Side-chain changes in a minibinder against an RNA polymerase sigma factor

The target is an RNA polymerase sigma factor, or possibly one domain of it: MHHTIMRAQSGNKEAFCELVSTYYQTVQRFAFQIGVTSEEVEDVTQEVFLKVYRSLDSYEGGTFTTWLYAITLNTARDMMRKQQRQRRKMEKLKQKHNSKTYSTLDVSEEAMELHELIQELDVKYRVPLVLHYFHHLTYREISEVTNTSESGIKTQVMRAKKQLKAKLEKEGGQA

The starting design is a 67-residue minibinder: MKKPDPFSEEGTKELRKIAREAMEKLKKEVMKELGVKEITVLTFLLAQNKDRLKRFKDALLYGLEKN

Here is the predicted structure of the unmutated complex.
């Protein structure tokens, strides 16, 4: 991966394609998990990689993945603000028909329930929870991504877990 | 051969095409793995995380990663 980043920095299109293929799912999944809608997640993901390409010359080190998560977080936040304004304008008209059902996958129902409970968390708590448990970042790495102290991240994760556990118990998550 | 200018209209279109093609390739791979001919974006995103979702839910309910 080091050589791929350096080749992409020099303008090699195949190296950039390789970066995209390697990290596309990670970026898309993270953006979705923190609140970008399924309708906008592809656009956010494409914008992230455009920003990556434009910013490769200024990448100064540290871990490439934490840098990538930071770009994704900022891009996703911008889209979520746009979605929130647009949802307020359109909510009373036609919002009911946006969710096409999952087709035939049983796993989709359980995953959708958990996803919706996570979306009920404040973004402040949602982001570190998702990064820690779904993307396996340490509190130190999350601190770098979010520019929040490591002790602050630990507290945010603890509170996020508590709130989410309470929501799961309330939903009757016994089986 | 010139490095595409990522701020030009042409360079931006090329970079976005590369990203879109990568997404479609990954989506086709997941459809083959699941044995389906169609998949919505939502189902695609949720299906990829089944094991992680199970581990996370178990950790929350049963405290497996308490510290």

The site is mostly helical. The binder's N-terminal loop and first helix lie along target Lys13, Phe16, Tyr24, Leu50, Tyr53 and Arg54. Its second helix runs from target Gln28 and Phe32, past Ala111 and Phe134, to Leu164 and Leu168. All structures here are modeled, so every effect on binding is a prediction rather than a measurement. Each variant is built on, and compared with, the current lead, initially the starting design.

1. L46Y replaces a second-helix leucine nestled among target Phe32, Ala111, Met112 and His115. It likely makes a looser binder than the current lead. The variant cannot be placed reliably on the target, so its contacts are unknown, but tyrosine may be too bulky or polar for this pocket.

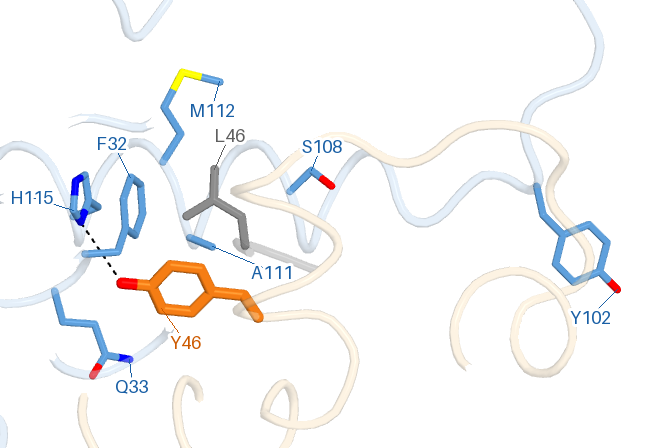
L46Y near target Phe32, Ala111, Met112 and His115, with the old side chain gray, the new one orange and target residues blue. Dashes in these pictures mark polar contacts in a single prediction; some don't hold up in repeat predictions, and the text doesn't count them.

2. I18L+L61S alters a first-helix isoleucine touching target Phe16 and Cys17, and a second-helix leucine touching target Leu168. Predicted affinity goes down. Again the model gives no dependable arrangement. Serine would offer less hydrophobic surface and leucine a different shape, so either change could be responsible.

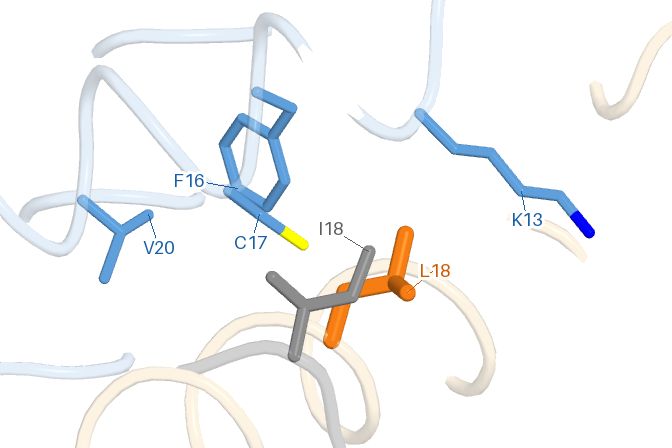
I18L beside target Lys13, Phe16, Cys17 and Val20.

3. M23N changes a first-helix methionine lying against target Tyr24 and Glu42. Modeled binding rises sharply, and this variant becomes the current lead. Asn23 keeps those neighbors and hydrogen-bonds to target Tyr24 and Gln28, while binder Gln48 and Asn49 gain hydrogen bonds to target Gln28 and Gln33, respectively. A short amide seems to fit this polar patch particularly well.

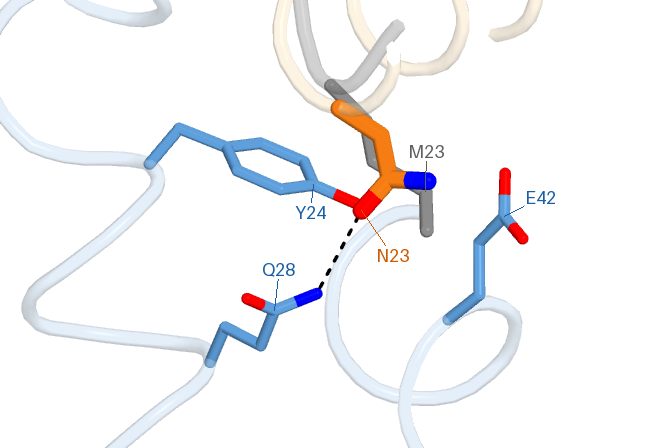
M23N with target Tyr24, Gln28 and Glu42.

4. N23Q adds a methylene to that same asparagine, which sits among target Tyr24, Gln28 and Glu42. Under this change, computed affinity falls steeply. Glutamine makes the same contacts, so they do not explain the loss. Perhaps the longer chain pays in strain or lost flexibility to reach the same partners.

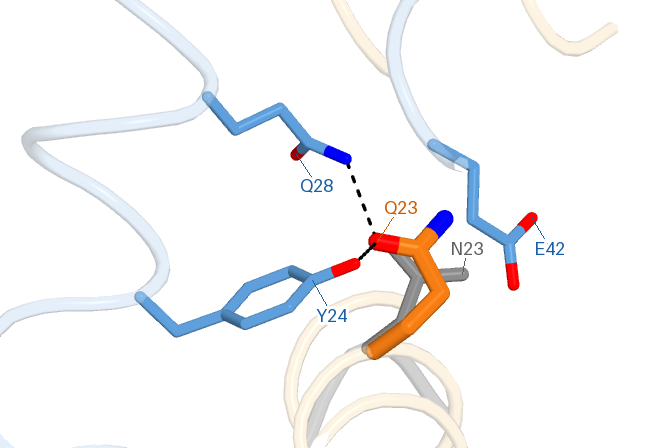
N23Q with target Tyr24, Gln28 and Glu42.

5. E14N removes the charge from a first-helix glutamate that forms a salt bridge with target Lys13. The result is likely a much looser binder. Asn14 finds no lasting partner and the binder shifts on the target, suggesting that the charge pair helps hold this helix in register.

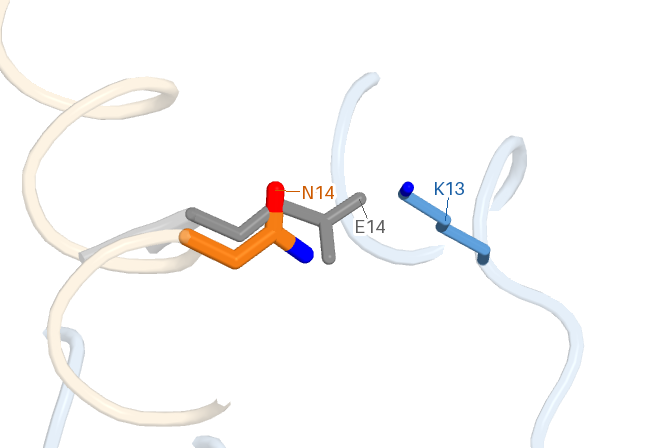
E14N next to target Lys13.

6. L45V shortens a second-helix leucine that reaches target Gln28, Phe32, Ser38 and Val41. Predicted affinity goes down a long way. Valine still meets target Gln28 and Phe32 but loses Ser38 and Val41. It probably leaves the pocket underfilled, and its beta branching is also less suited to a helix.

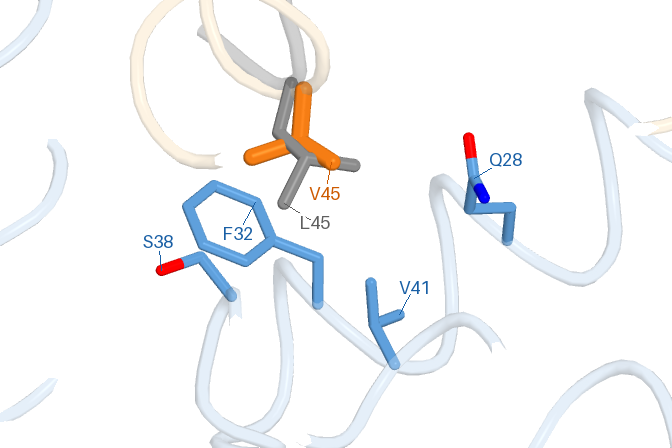
L45V among target Gln28, Phe32, Ser38 and Val41.

7. A22I enlarges a first-helix alanine resting on target Tyr24. Modeled binding stays about level, and the lead keeps alanine. Isoleucine adds contact with target Val20 and Ser21, but binder Asn23 loses its hydrogen bond to target Tyr24. The gain and loss may cancel.

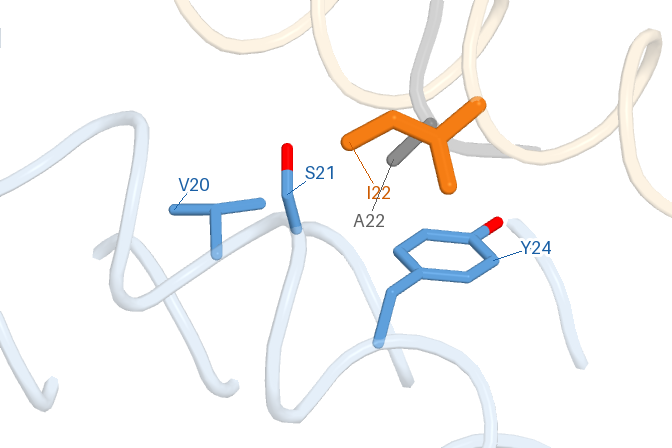
A22I against target Val20, Ser21 and Tyr24.

8. K3L+V41P changes a lysine in the N-terminal loop, which has no stable target partner, and a valine early in the second helix, which touches target Ser38. Under this pair, expected affinity goes up, and both changes are carried forward. Leu3 settles against target Lys13, Phe16 and Tyr53, and backbone hydrogen bonds join it to target Gly11 and binder Met1 to target Lys13. Pro41 keeps the contact valine had. Hydrophobic anchoring of the loop is a plausible reason, but proline can also suit the start of a helix, and the two effects are not separated.

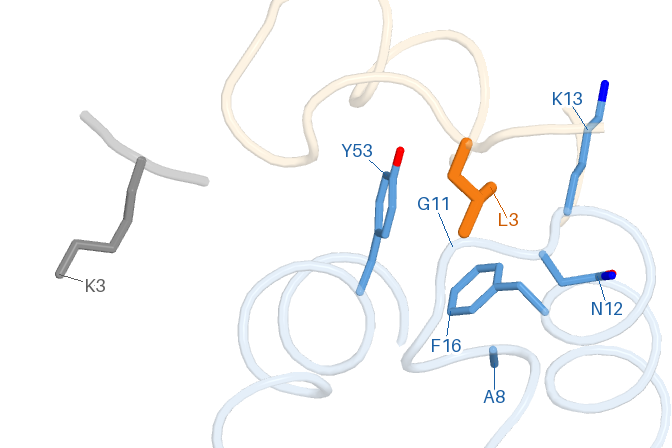
K3L near target Gly11, Lys13, Phe16 and Tyr53, with the old binder superposed on the new pose.

9. N49L replaces a second-helix asparagine that hydrogen-bonds to target Arg29 and Gln33. This likely makes a tighter binder, and it becomes the current lead. Leu49 gives up the hydrogen bonds but lies against the same residues and reaches target Phe32. Covering that ring is probably worth more than polar bonds for which water competes.

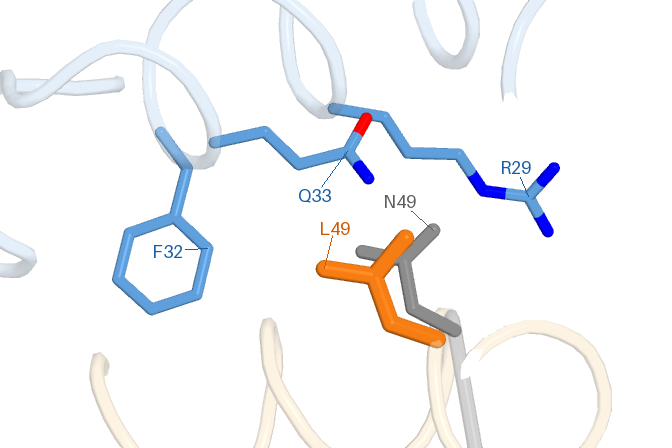
N49L with target Arg29, Phe32 and Gln33.

10. L60V trims a leucine late in the second helix, in contact with target Lys161, Leu164 and Leu168. Predicted affinity stays about the same, and leucine is retained. Valine keeps these neighbors and adds target Lys165, so this patch appears to accept either aliphatic shape.

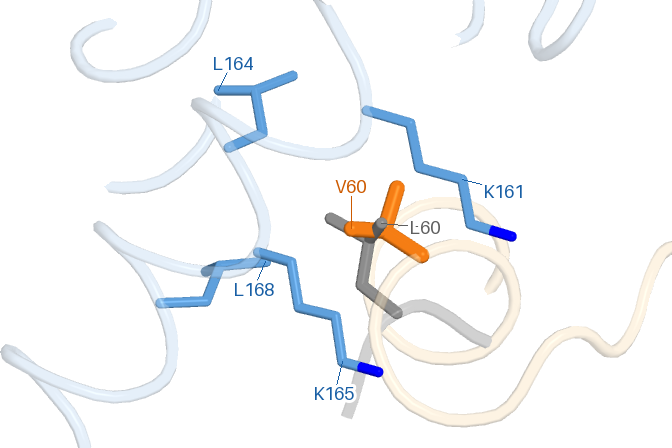
L60V beside target Lys161, Leu164, Lys165 and Leu168.

11. K2T swaps a loop lysine that leans on target Gly11. Computed binding stays roughly level, leaving the lead unchanged. Threonine only grazes target Gly11 and Lys13, which suggests that the lysine side chain contributes little.

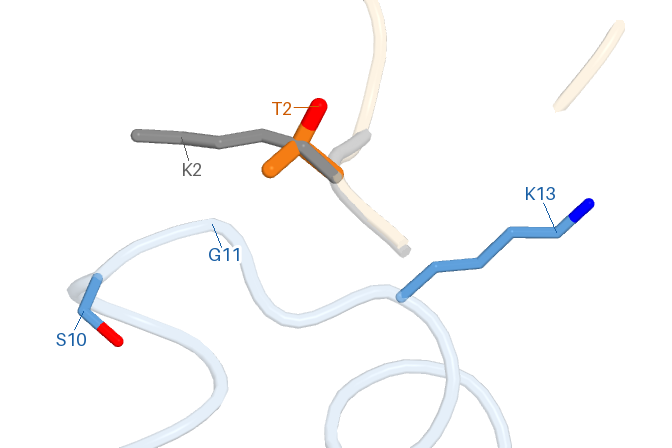
K2T near target Ser10, Gly11 and Lys13.

12. P4E+F7N changes a loop proline whose backbone hydrogen-bonds to target Tyr53, and a nearby phenylalanine lying on target Arg54. Under these changes, predicted affinity holds steady, and neither is kept. Glu4 preserves the backbone bond, which needs no particular side chain, while Asn7 just brushes the arginine. The ring contact looks dispensable, unless the two changes offset each other.

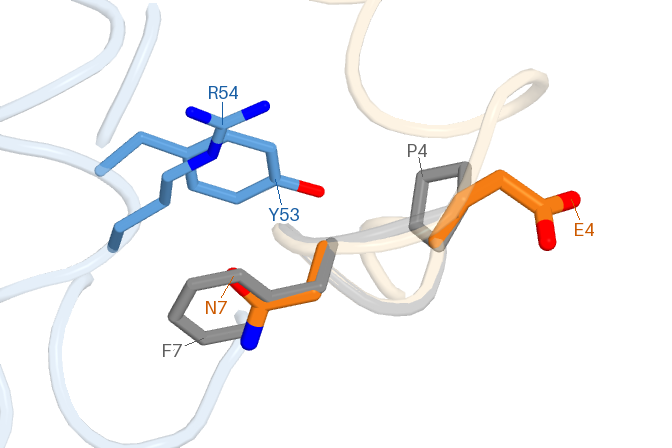
P4E+F7N with target Tyr53 and Arg54.

13. K50H replaces a second-helix lysine next to target Ser108. The binder is likely neither tighter nor looser, so the current lead stands. Histidine touches target Val107 instead, apparently trading one modest contact on this target loop for another.

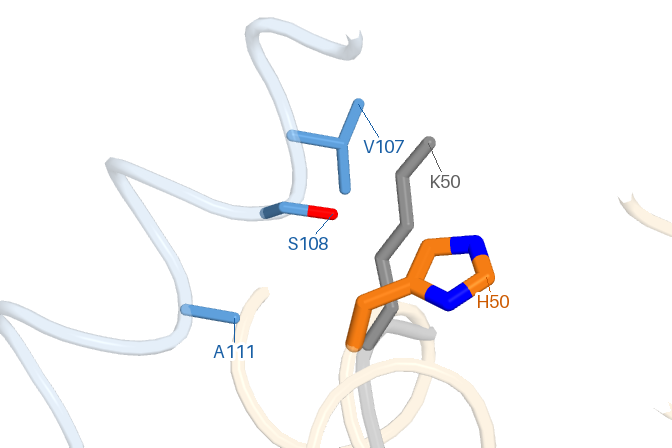
K50H near target Val107, Ser108 and Ala111.

14. L45V+Q48Y again shortens the leucine held by target Gln28, Phe32, Ser38 and Val41, and replaces a glutamine one turn along that hydrogen-bonds to target Gln25 and Gln28. Predicted affinity goes down sharply. Val45 retains only target Phe32, which binder Leu42 no longer touches. Tyr48 rests on target Gln25 and Arg29 without the glutamine's hydrogen bonds. Judging by variant 6, valine could account for the loss, leaving tyrosine's share uncertain.

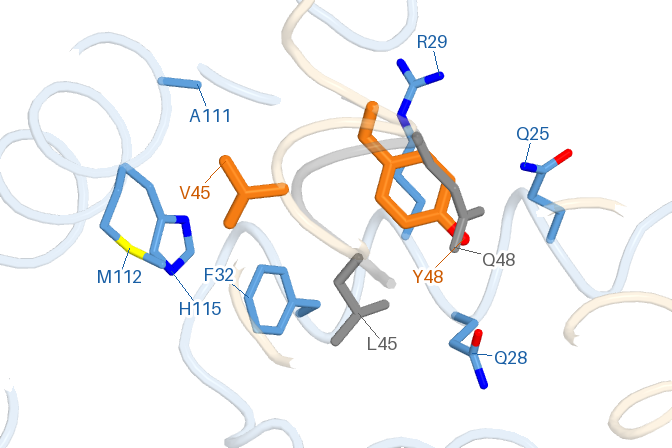
L45V+Q48Y near target Gln25, Gln28, Arg29 and Phe32, with the old binder superposed on the new pose.

15. L42A cuts back a second-helix leucine that meets target Phe32 and Ser38. Modeled binding stays about level, and the lead keeps leucine. Alanine has only a glancing contact with target Ser38. Binder Leu45, Leu46 and Leu49 may already cover the target phenylalanine well enough.

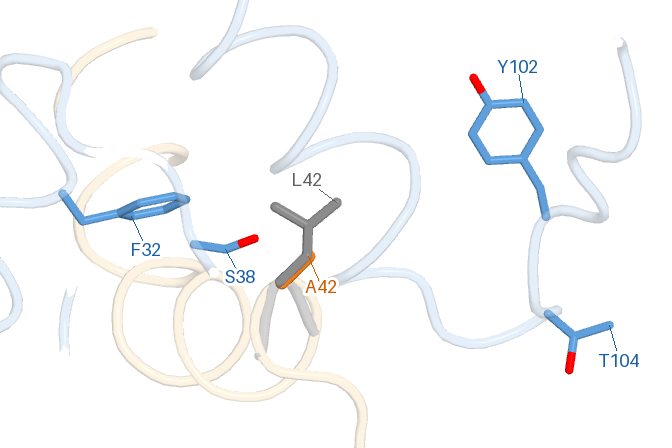
L42A with target Phe32, Ser38, Tyr102 and Thr104.

16. Q48Y+L49F puts rings in place of the glutamine bonded to target Gln25 and Gln28 and the leucine against target Arg29, Phe32 and Gln33. Under this pair, computed affinity drops heavily. Tyr48 now touches target Arg29 and Phe134, hydrogen-bonding to the latter's backbone, while Phe49 lies on target Ala111, His115 and Phe134. Binder Pro41 and Leu42 both leave target Ser38. The added bulk seems to unseat this part of the helix, though neither change can be blamed alone.

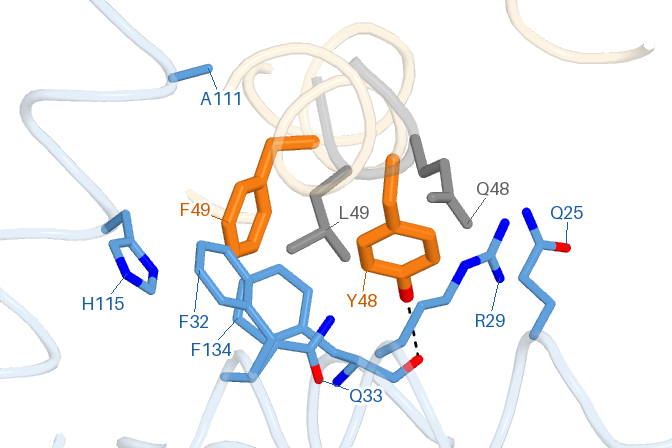
Q48Y+L49F among target Gln25, Arg29, Phe32, Gln33, Ala111, His115 and Phe134.

17. P41Y+L45F changes the proline beside target Ser38 and the leucine enclosed by target Gln28, Phe32, Ser38 and Val41. This likely makes a looser binder. Tyr41 adds target Glu39 and Phe45 keeps all the leucine's partners, so the contacts offer no clear explanation. Crowding at binder position 45 and loss of the proline are both possibilities.

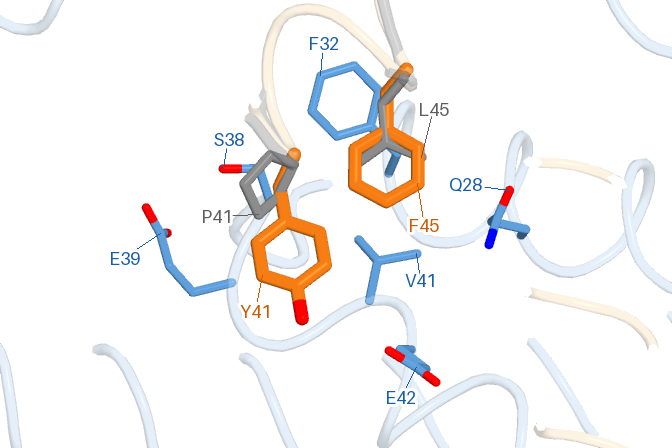
P41Y+L45F near target Gln28, Phe32, Ser38, Glu39 and Val41.

The best design overall is variant 9, which carries K3L+M23N+V41P+N49L and is predicted to bind far better than the start, through a confidently modeled interface: MKLPDPFSEEGTKELRKIAREANEKLKKEVMKELGVKEITPLTFLLAQLKDRLKRFKDALLYGLEKN

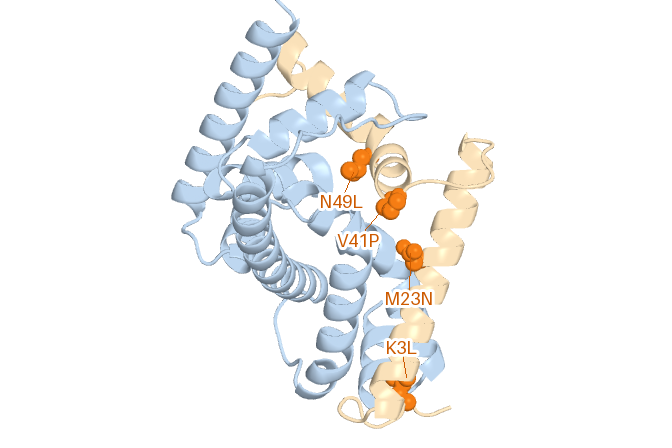
The whole final complex, with the target pale blue, the binder pale orange and the side chains that differ from the start as orange spheres.

Along the binder's first helix, the predictions favor precise polar contacts. Position 23 wants asparagine, rather than methionine or even glutamine, to meet target Tyr24, Gln28 and Glu42. Position 14 wants its glutamate opposite target Lys13. A leucine at binder position 3, tucked against target Phe16 and Tyr53, is favored together with proline at binder position 41.

On the second helix, they favor leucines at positions 45, 46 and 49 around target Phe32. Avoid valine at 45 and tyrosine at 46. Keeping binder Gln48 and avoiding rings at 45, 48 and 49 is also prudent, although that evidence comes only from paired changes. Binder positions 2, 4, 7, 22, 42, 50 and 60 accept the substitutions tried with little predicted effect. In these models, extra contacts alone do not ensure better binding, and a side chain's length and shape matter alongside its polarity.